# Mutating a nanobody against a HicB family antitoxin

The target, a type II toxin-antitoxin system HicB family antitoxin from Alphaproteobacteria, or possibly one domain of it: MTIRYHVTVSRLGDEWRAVCPALRRHGADIGGETREEALTHIDNAIQMILAQMQTDGIPPPPDETVPDSVVLTFAAEGEAE

The starting binder, a 125-residue nanobody: QVQLVESGGGSVQAGGSLRLSCAASGTISSIYIMGWFRQAPGKEREGVAALNSNGVPFYYADSVKGRFTVSLDNAKNTVYLQMNSLKPEDTALYYCAALKNRRSFGSVRGFKSYWGQGTQVTVSA

Here is the predicted structure of the unmutated complex.
């Protein structure tokens, strides 16, 4: 089973900021020096958040669709093994 | 398959420093994310800091930015958390975590997480 989250990536001064609205309270609000770096960082951060939720028995929240966004897709934990 | 051994916790006065270590062993070749979480009494576990397998940090909690530094010693497969300017609100059980089996070729692959047993950090006023 896959789960999808919308993220926004925008320029803030000399840096880039990626935000996942559905997971913002869990720390999915990440900076980077380039757009690509910010996207890579938030992808990794969401994976860590989902891993923590699985370990703690917390169901991941539903996606929050936003305009001008990118969709990142994740597998349910443990499917690869 | 992956064992994580934390060390370096303890008691310190506010303003002090501690360095946590997490040594990874076992089938570690596909670990691509390592990091630190913490849980204070009565609170949810929260992310503190994390880096990728190249040693590049990608996450710090807002509450620790500028005070904590996460780093990797590739030769020892050990991740560190340098904690400076410690505050009583940093008191928590600190867990090391590692993730294997990440996304590849634009398709999503599952990941498996491994967790240490935690090391206690206590900061006195």
């Amino acid at each position: 089973m896959t789960i999808r989250y919308h993220v926004t990536v925008s320029r803030l001064g000399d840096e880039w900021r990626a935000v996942c609205p559905a997971l913002r309270r869990h720390g999915a609000d990440i900076g980077g020096e380039t757009r690509e770096e910010a996207l890579t960082h938030i992808d990794n951060a969401i994976q860590m958040i989902l891993a923590q939720m699985q370990t703690d028995g917390i169901p991941p929240p539903p996606d929050e669709t936003v305009p001008d966004s990118v969709v990142l897709t994740f597998a349910a934990e443990g499917e690869a093994e | 398959q992956v064992q994580l051994v934390e060390s370096g916790g303890g008691s310190v006065q506010a303003g002090g420093s501690l360095r946590l270590s997490c040594a990874a062993s076992g089938t570690i070749s596909s670990i691509y994310i390592m990091g630190w979480f913490r849980q204070a009494p009565g609170k949810e576990r929260e992310g503190v800091a994390a880096l990728n397998s190249n040693g590049v940090p990608f996450y710090y909690a807002d509450s620790v930015k500028g005070r904590f530094t996460v780093s990797l010693d590739n030769a020892k497969n050990t991740v560190y958390l340098q904690m400076n300017s410690l505050k009583p609100e940093d008191t928590a059980l600190y867990y090391c975590a590692a993730l294997k089996n990440r996304r590849s070729f634009g398709s999503v692959r599952g990941f498996k997480s491994y967790w240490g047993q935690g090391t206690q950090v206590t900061v006195s006023a």

The site centres on a target helix running through His41, Asn44, Gln47, Met48, Ala51, Gln52 and Asp56. Flanking it are a patch around Gly27 and Ile30, and a strand and loop from Thr73 onward. Numbering is sequential along each chain, not by an antibody scheme.

All structures and outcomes here are a model's predictions, plausible but untested by experiment. Each mutant is made from the parent sequence, the best design so far, and only improvements are carried forward.

## Tyrosine in place of Phe58

What does adding a hydroxyl to this CDR2 ring do?

Result: The mutant is predicted to bind far worse. Phe58 lies against target His41, Asn44, Ala45 and Met48, whereas the tyrosine mutant cannot be placed reliably. There may be no room or partner for the hydroxyl.

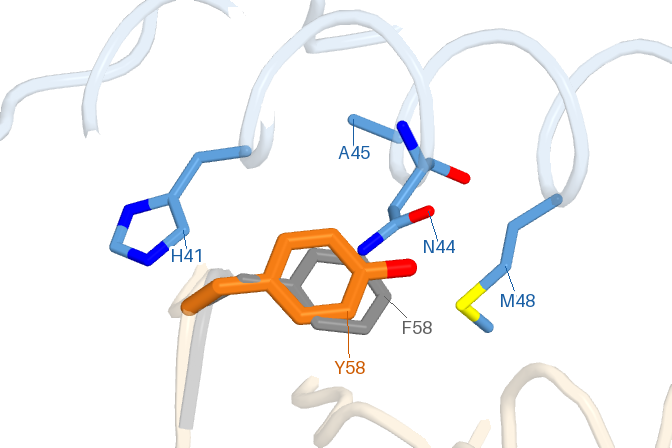
Tyrosine (orange) in place of Phe58 (gray), overlaid on the parent's pose, with target His41, Asn44, Ala45 and Met48 (blue). Only one of the repeated predictions is pictured each time, with dashes for its possible hydrogen bonds; the text counts only contacts that most of the models share.

## Threonine in place of Val108

Can this CDR3 position take a polar residue of similar shape?

Result: Predicted binding is about the same, so valine stays. Valine touches target Thr73 and Ala75, and threonine touches Phe74 and Ala75, suggesting that either small branched side chain suits this strand.

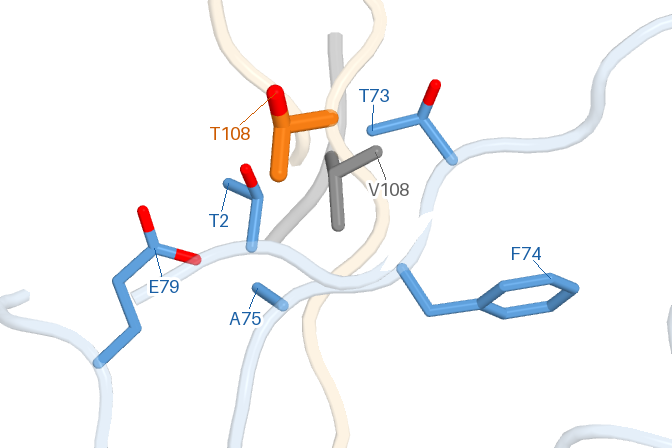
Threonine in place of Val108, with target Thr73, Phe74 and Ala75.

## Proline in place of Ile33

How does CDR1 respond to proline?

Result: Predicted binding is far worse. Ile33 rests on target Asn44 and Met48, and no dependable complex emerges with proline. Its shorter reach or constrained backbone could be responsible.

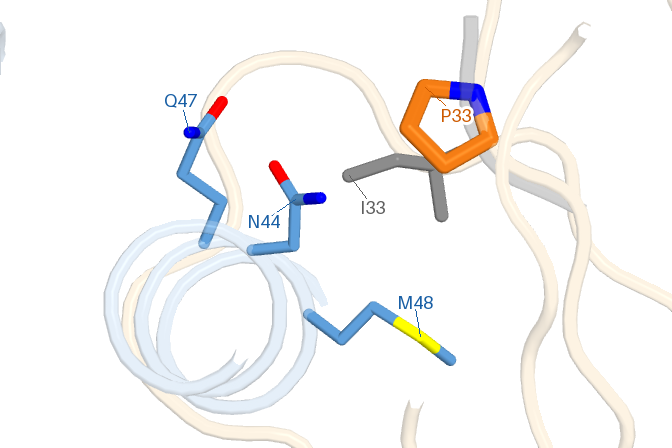
Proline in place of Ile33, overlaid on the parent's pose, with target Asn44, Gln47 and Met48.

## Asparagine in place of Tyr59

What happens when a small amide replaces this CDR2 ring?

Result: This mutant is expected to bind much worse. Tyr59 covers target Gly27 and Ile30; with asparagine, the binder's placement becomes uncertain. The amide is probably too small and polar to cover that patch.

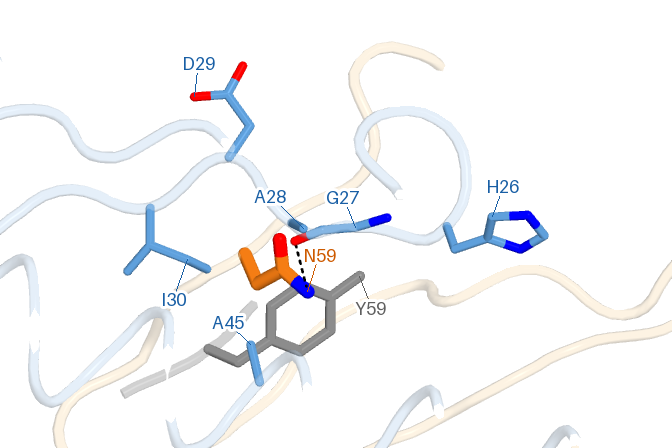
Asparagine in place of Tyr59, with target His26 through Ile30 and Ala45.

## Isoleucine in place of Phe58

Can a branched hydrophobic residue stand in for the ring?

Result: The model predicts far worse binding. The packing along target His41, Asn44, Ala45 and Met48 gives way to an unreliable complex. Since tyrosine also fares badly, the site seems to favor a flat, wholly nonpolar ring.

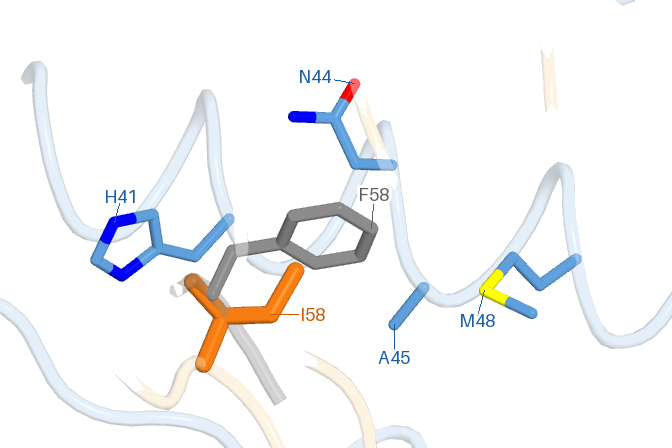
Isoleucine in place of Phe58, with target His41, Asn44, Ala45 and Met48.

## Aspartate in place of Asn52

What does a negative charge do at this CDR2 position?

Result: The mutant is predicted to bind better and becomes the parent sequence. Asn52 has no consistent target contact, while aspartate just reaches target His41 and Asn44. Elsewhere, binder Ser113 gains hydrogen bonds to target Glu77, binder Leu99 shifts toward target Met48 from Ala51, and binder Phe58 loses Met48. The carboxylate may suit its hydrogen-donating neighbours, though the benefit could also come from these wider adjustments.

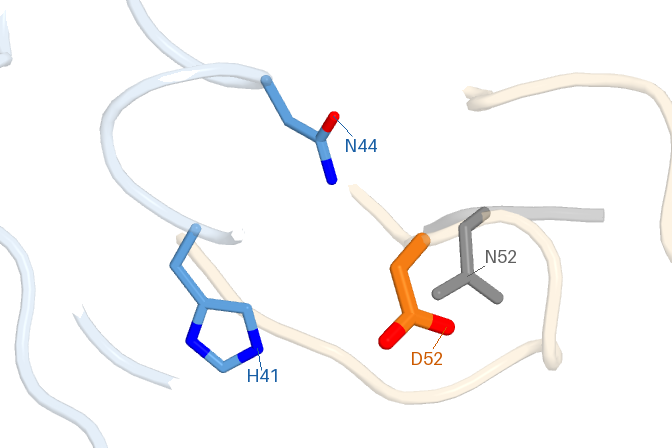
Aspartate in place of Asn52, with target His41 and Asn44.

## Leucine in place of Ile33

Does moving the branch point of this CDR1 side chain matter?

Result: Predicted binding is better, and Leu33 joins Asp52 in the parent sequence. Leucine keeps target Asn44 and Met48 and adds Gln47. Binder Tyr32 gains packing and a hydrogen bond with that glutamine, and binder Phe58 regains Met48, although binder Arg109 loses contacts with target Asp43 and Thr73. Branching farther from the backbone probably fits the helix more closely.

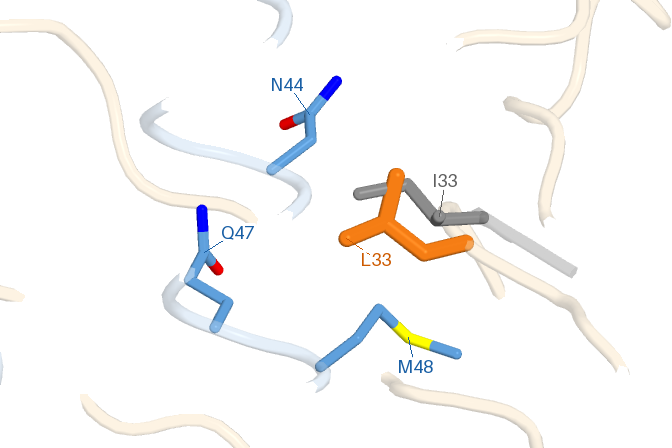
Leucine in place of Ile33, with target Asn44, Gln47 and Met48.

## Threonine in place of Val108, alongside Leu33 and Asp52

Does this mutation behave differently in the current parent sequence?

Result: Again, predicted binding hardly changes, and valine stays. Threonine keeps target Ala75 but not Thr73, so the latter contact appears dispensable.

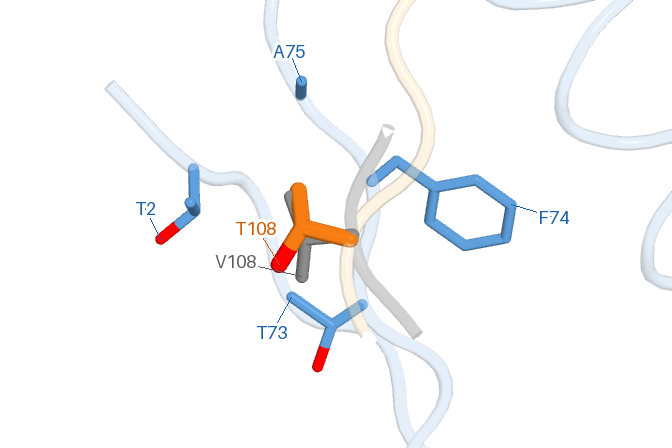
Threonine in place of Val108, with target Thr2, Thr73, Phe74 and Ala75.

## Lysine in place of Leu99

How does a positive charge fare at the start of CDR3?

Result: The mutant is predicted to bind far worse. In the parent sequence, Leu99 sits against target Gln47, Met48 and Ala51, and lysine leaves no convincing bound arrangement. Burying a charge on this largely nonpolar surface is probably costly.

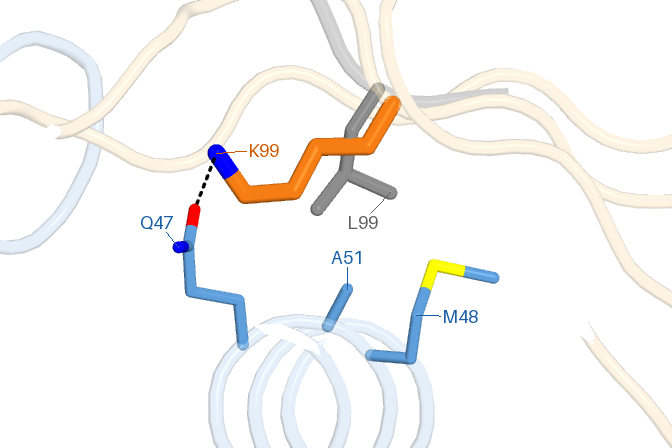
Lysine in place of Leu99, with target Gln47, Met48 and Ala51.

## Valine in place of Gly110

What follows from adding a side chain here in CDR3?

Result: Modelled binding is essentially unchanged, so glycine stays. Glycine grazes target Ala75, whereas valine leans on Glu77. Binder Arg102 and Arg109 also gain salt bridges to target Glu77 and Asp43, respectively. Extra contacts need not make a better design.

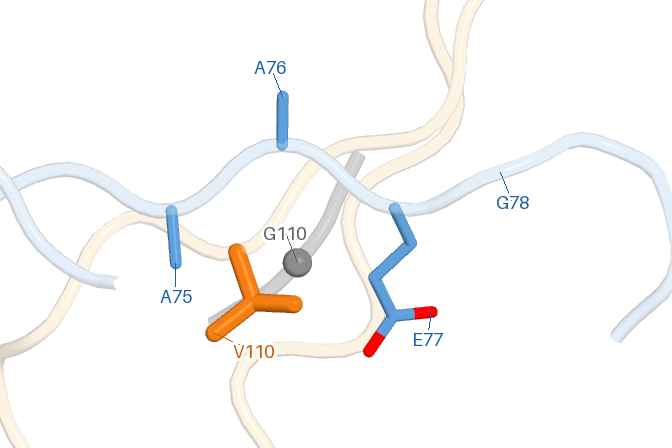
Valine in place of Gly110, with target Ala75 through Gly78.

## Glutamate in place of Arg103

Does reversing this CDR3 charge matter?

Result: The mutant is predicted to bind about as well and is not kept. Neither residue holds a steady target contact, which may explain the tolerance. A salt bridge gained between binder Arg109 and target Asp43 brings no evident benefit.

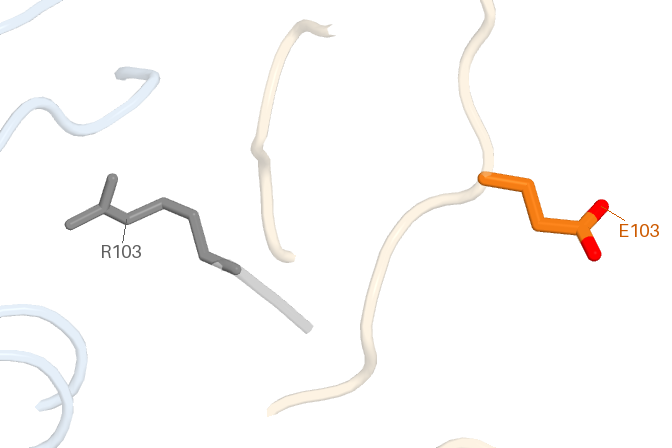
Glutamate in place of Arg103, with the parent overlaid on the mutant's pose and no target residue close enough to draw.

## Leucine in place of Ser113

What does a larger, nonpolar residue do near the end of CDR3?

Result: Far worse binding is predicted. Serine hydrogen-bonds to target Glu77 through both backbone and side-chain interactions, and leucine trades these for packing on target Ala51. Binder Tyr32 and Leu33 also lose target Gln47, with Tyr32 bonding to Asn44 instead. The new packing apparently cannot repay those losses.

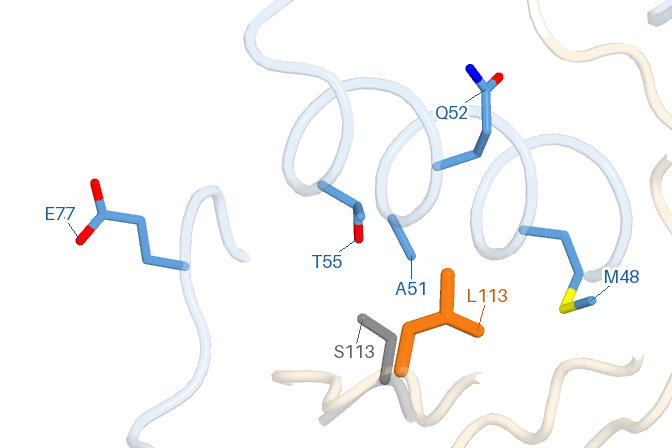
Leucine in place of Ser113, with target Met48, Ala51, Gln52, Thr55 and Glu77.

## Arginine in place of Lys112

Are the two basic residues interchangeable at this CDR3 position?

Result: Predicted binding stays level, and lysine is retained. Lysine brushes target Glu77 and Gly78, while arginine makes no lasting contact, so those light touches seem unimportant.

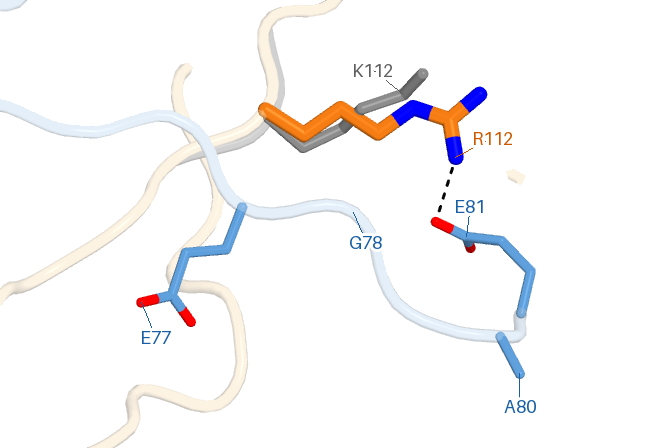
Arginine in place of Lys112, with target Glu77, Gly78, Ala80 and Glu81.

## Arginine in place of Phe111

What happens when this CDR3 ring becomes a charged chain?

Result: The mutant is predicted to bind worse. Phenylalanine contacts target Gln47, Leu50, Ala51 and Glu77. Arginine keeps the two polar partners and makes a backbone hydrogen bond with target Gly78, but loses Leu50 and Ala51. That lost hydrophobic packing is the likely cost.

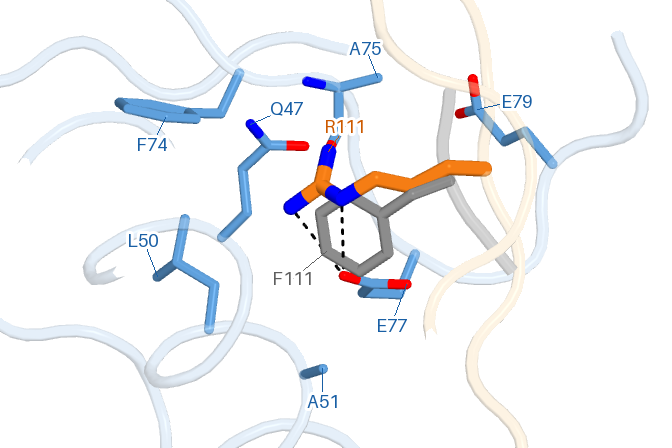
Arginine in place of Phe111, with target Gln47, Leu50, Ala51 and Glu77.

## Alanine in place of Lys112

What does trimming this side chain to a methyl group do?

Result: Binding is predicted to be far worse, with no trustworthy placement of the binder. Lysine's faint contacts with target Glu77 and Gly78 do not explain this. Because arginine is tolerated, length or positive charge near the acidic target loop may matter.

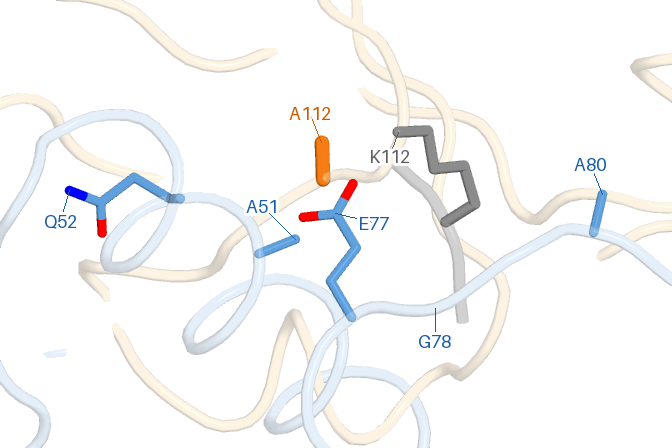
Alanine in place of Lys112, overlaid on the parent's pose, with target Ala51, Gln52, Glu77, Gly78 and Ala80.

## Tyrosine in place of Ser107

How does a bulky ring fare at this CDR3 position?

Result: Little changes in predicted binding, so serine stays. Serine has no regular target partner and tyrosine only skims target Thr73, suggesting a position at the interface's edge.

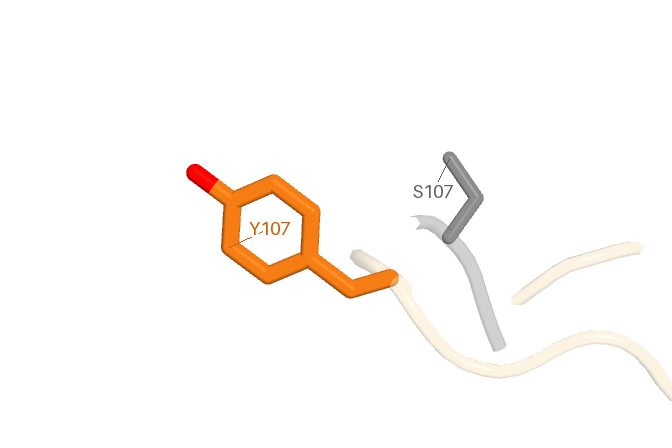
Tyrosine in place of Ser107, with no target residue close enough to draw.

## The final design and what the target favors

The best design has leucine in place of Ile33 and aspartate in place of Asn52. It is predicted to bind far better than the starting nanobody, with a confidently modelled interface.

Its sequence: QVQLVESGGGSVQAGGSLRLSCAASGTISSIYLMGWFRQAPGKEREGVAALDSNGVPFYYADSVKGRFTVSLDNAKNTVYLQMNSLKPEDTALYYCAALKNRRSFGSVRGFKSYWGQGTQVTVSA

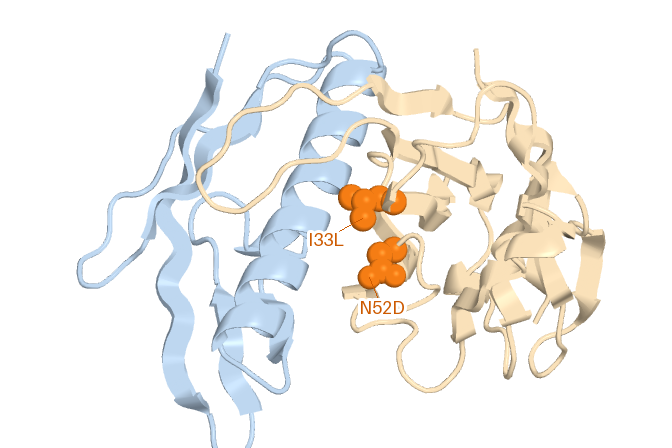
The final complex, with the target pale blue, the binder pale orange, and binder Leu33 and Asp52 as orange spheres.

The predictions favor a well-fitted nonpolar surface against the target helix around Met48: leucines at binder positions 33 and 99, and phenylalanines at 58 and 111. Around this core, they favor Tyr59 over target Gly27 and Ile30, Asp52 near target His41 and Asn44, Ser113 hydrogen-bonded to target Glu77, and lysine or arginine at 112. Binder Tyr32, Phe37, Arg45 and Trp115 also engage the helix, though no mutant tests them.

Binder positions 103, 107, 108 and 110 tolerate the mutations tried, without gain. The predictions argue against positive charge at 99 or 111, proline at 33, tyrosine or isoleucine at 58, a small amide at 59, alanine at 112, and a bulky nonpolar residue at 113.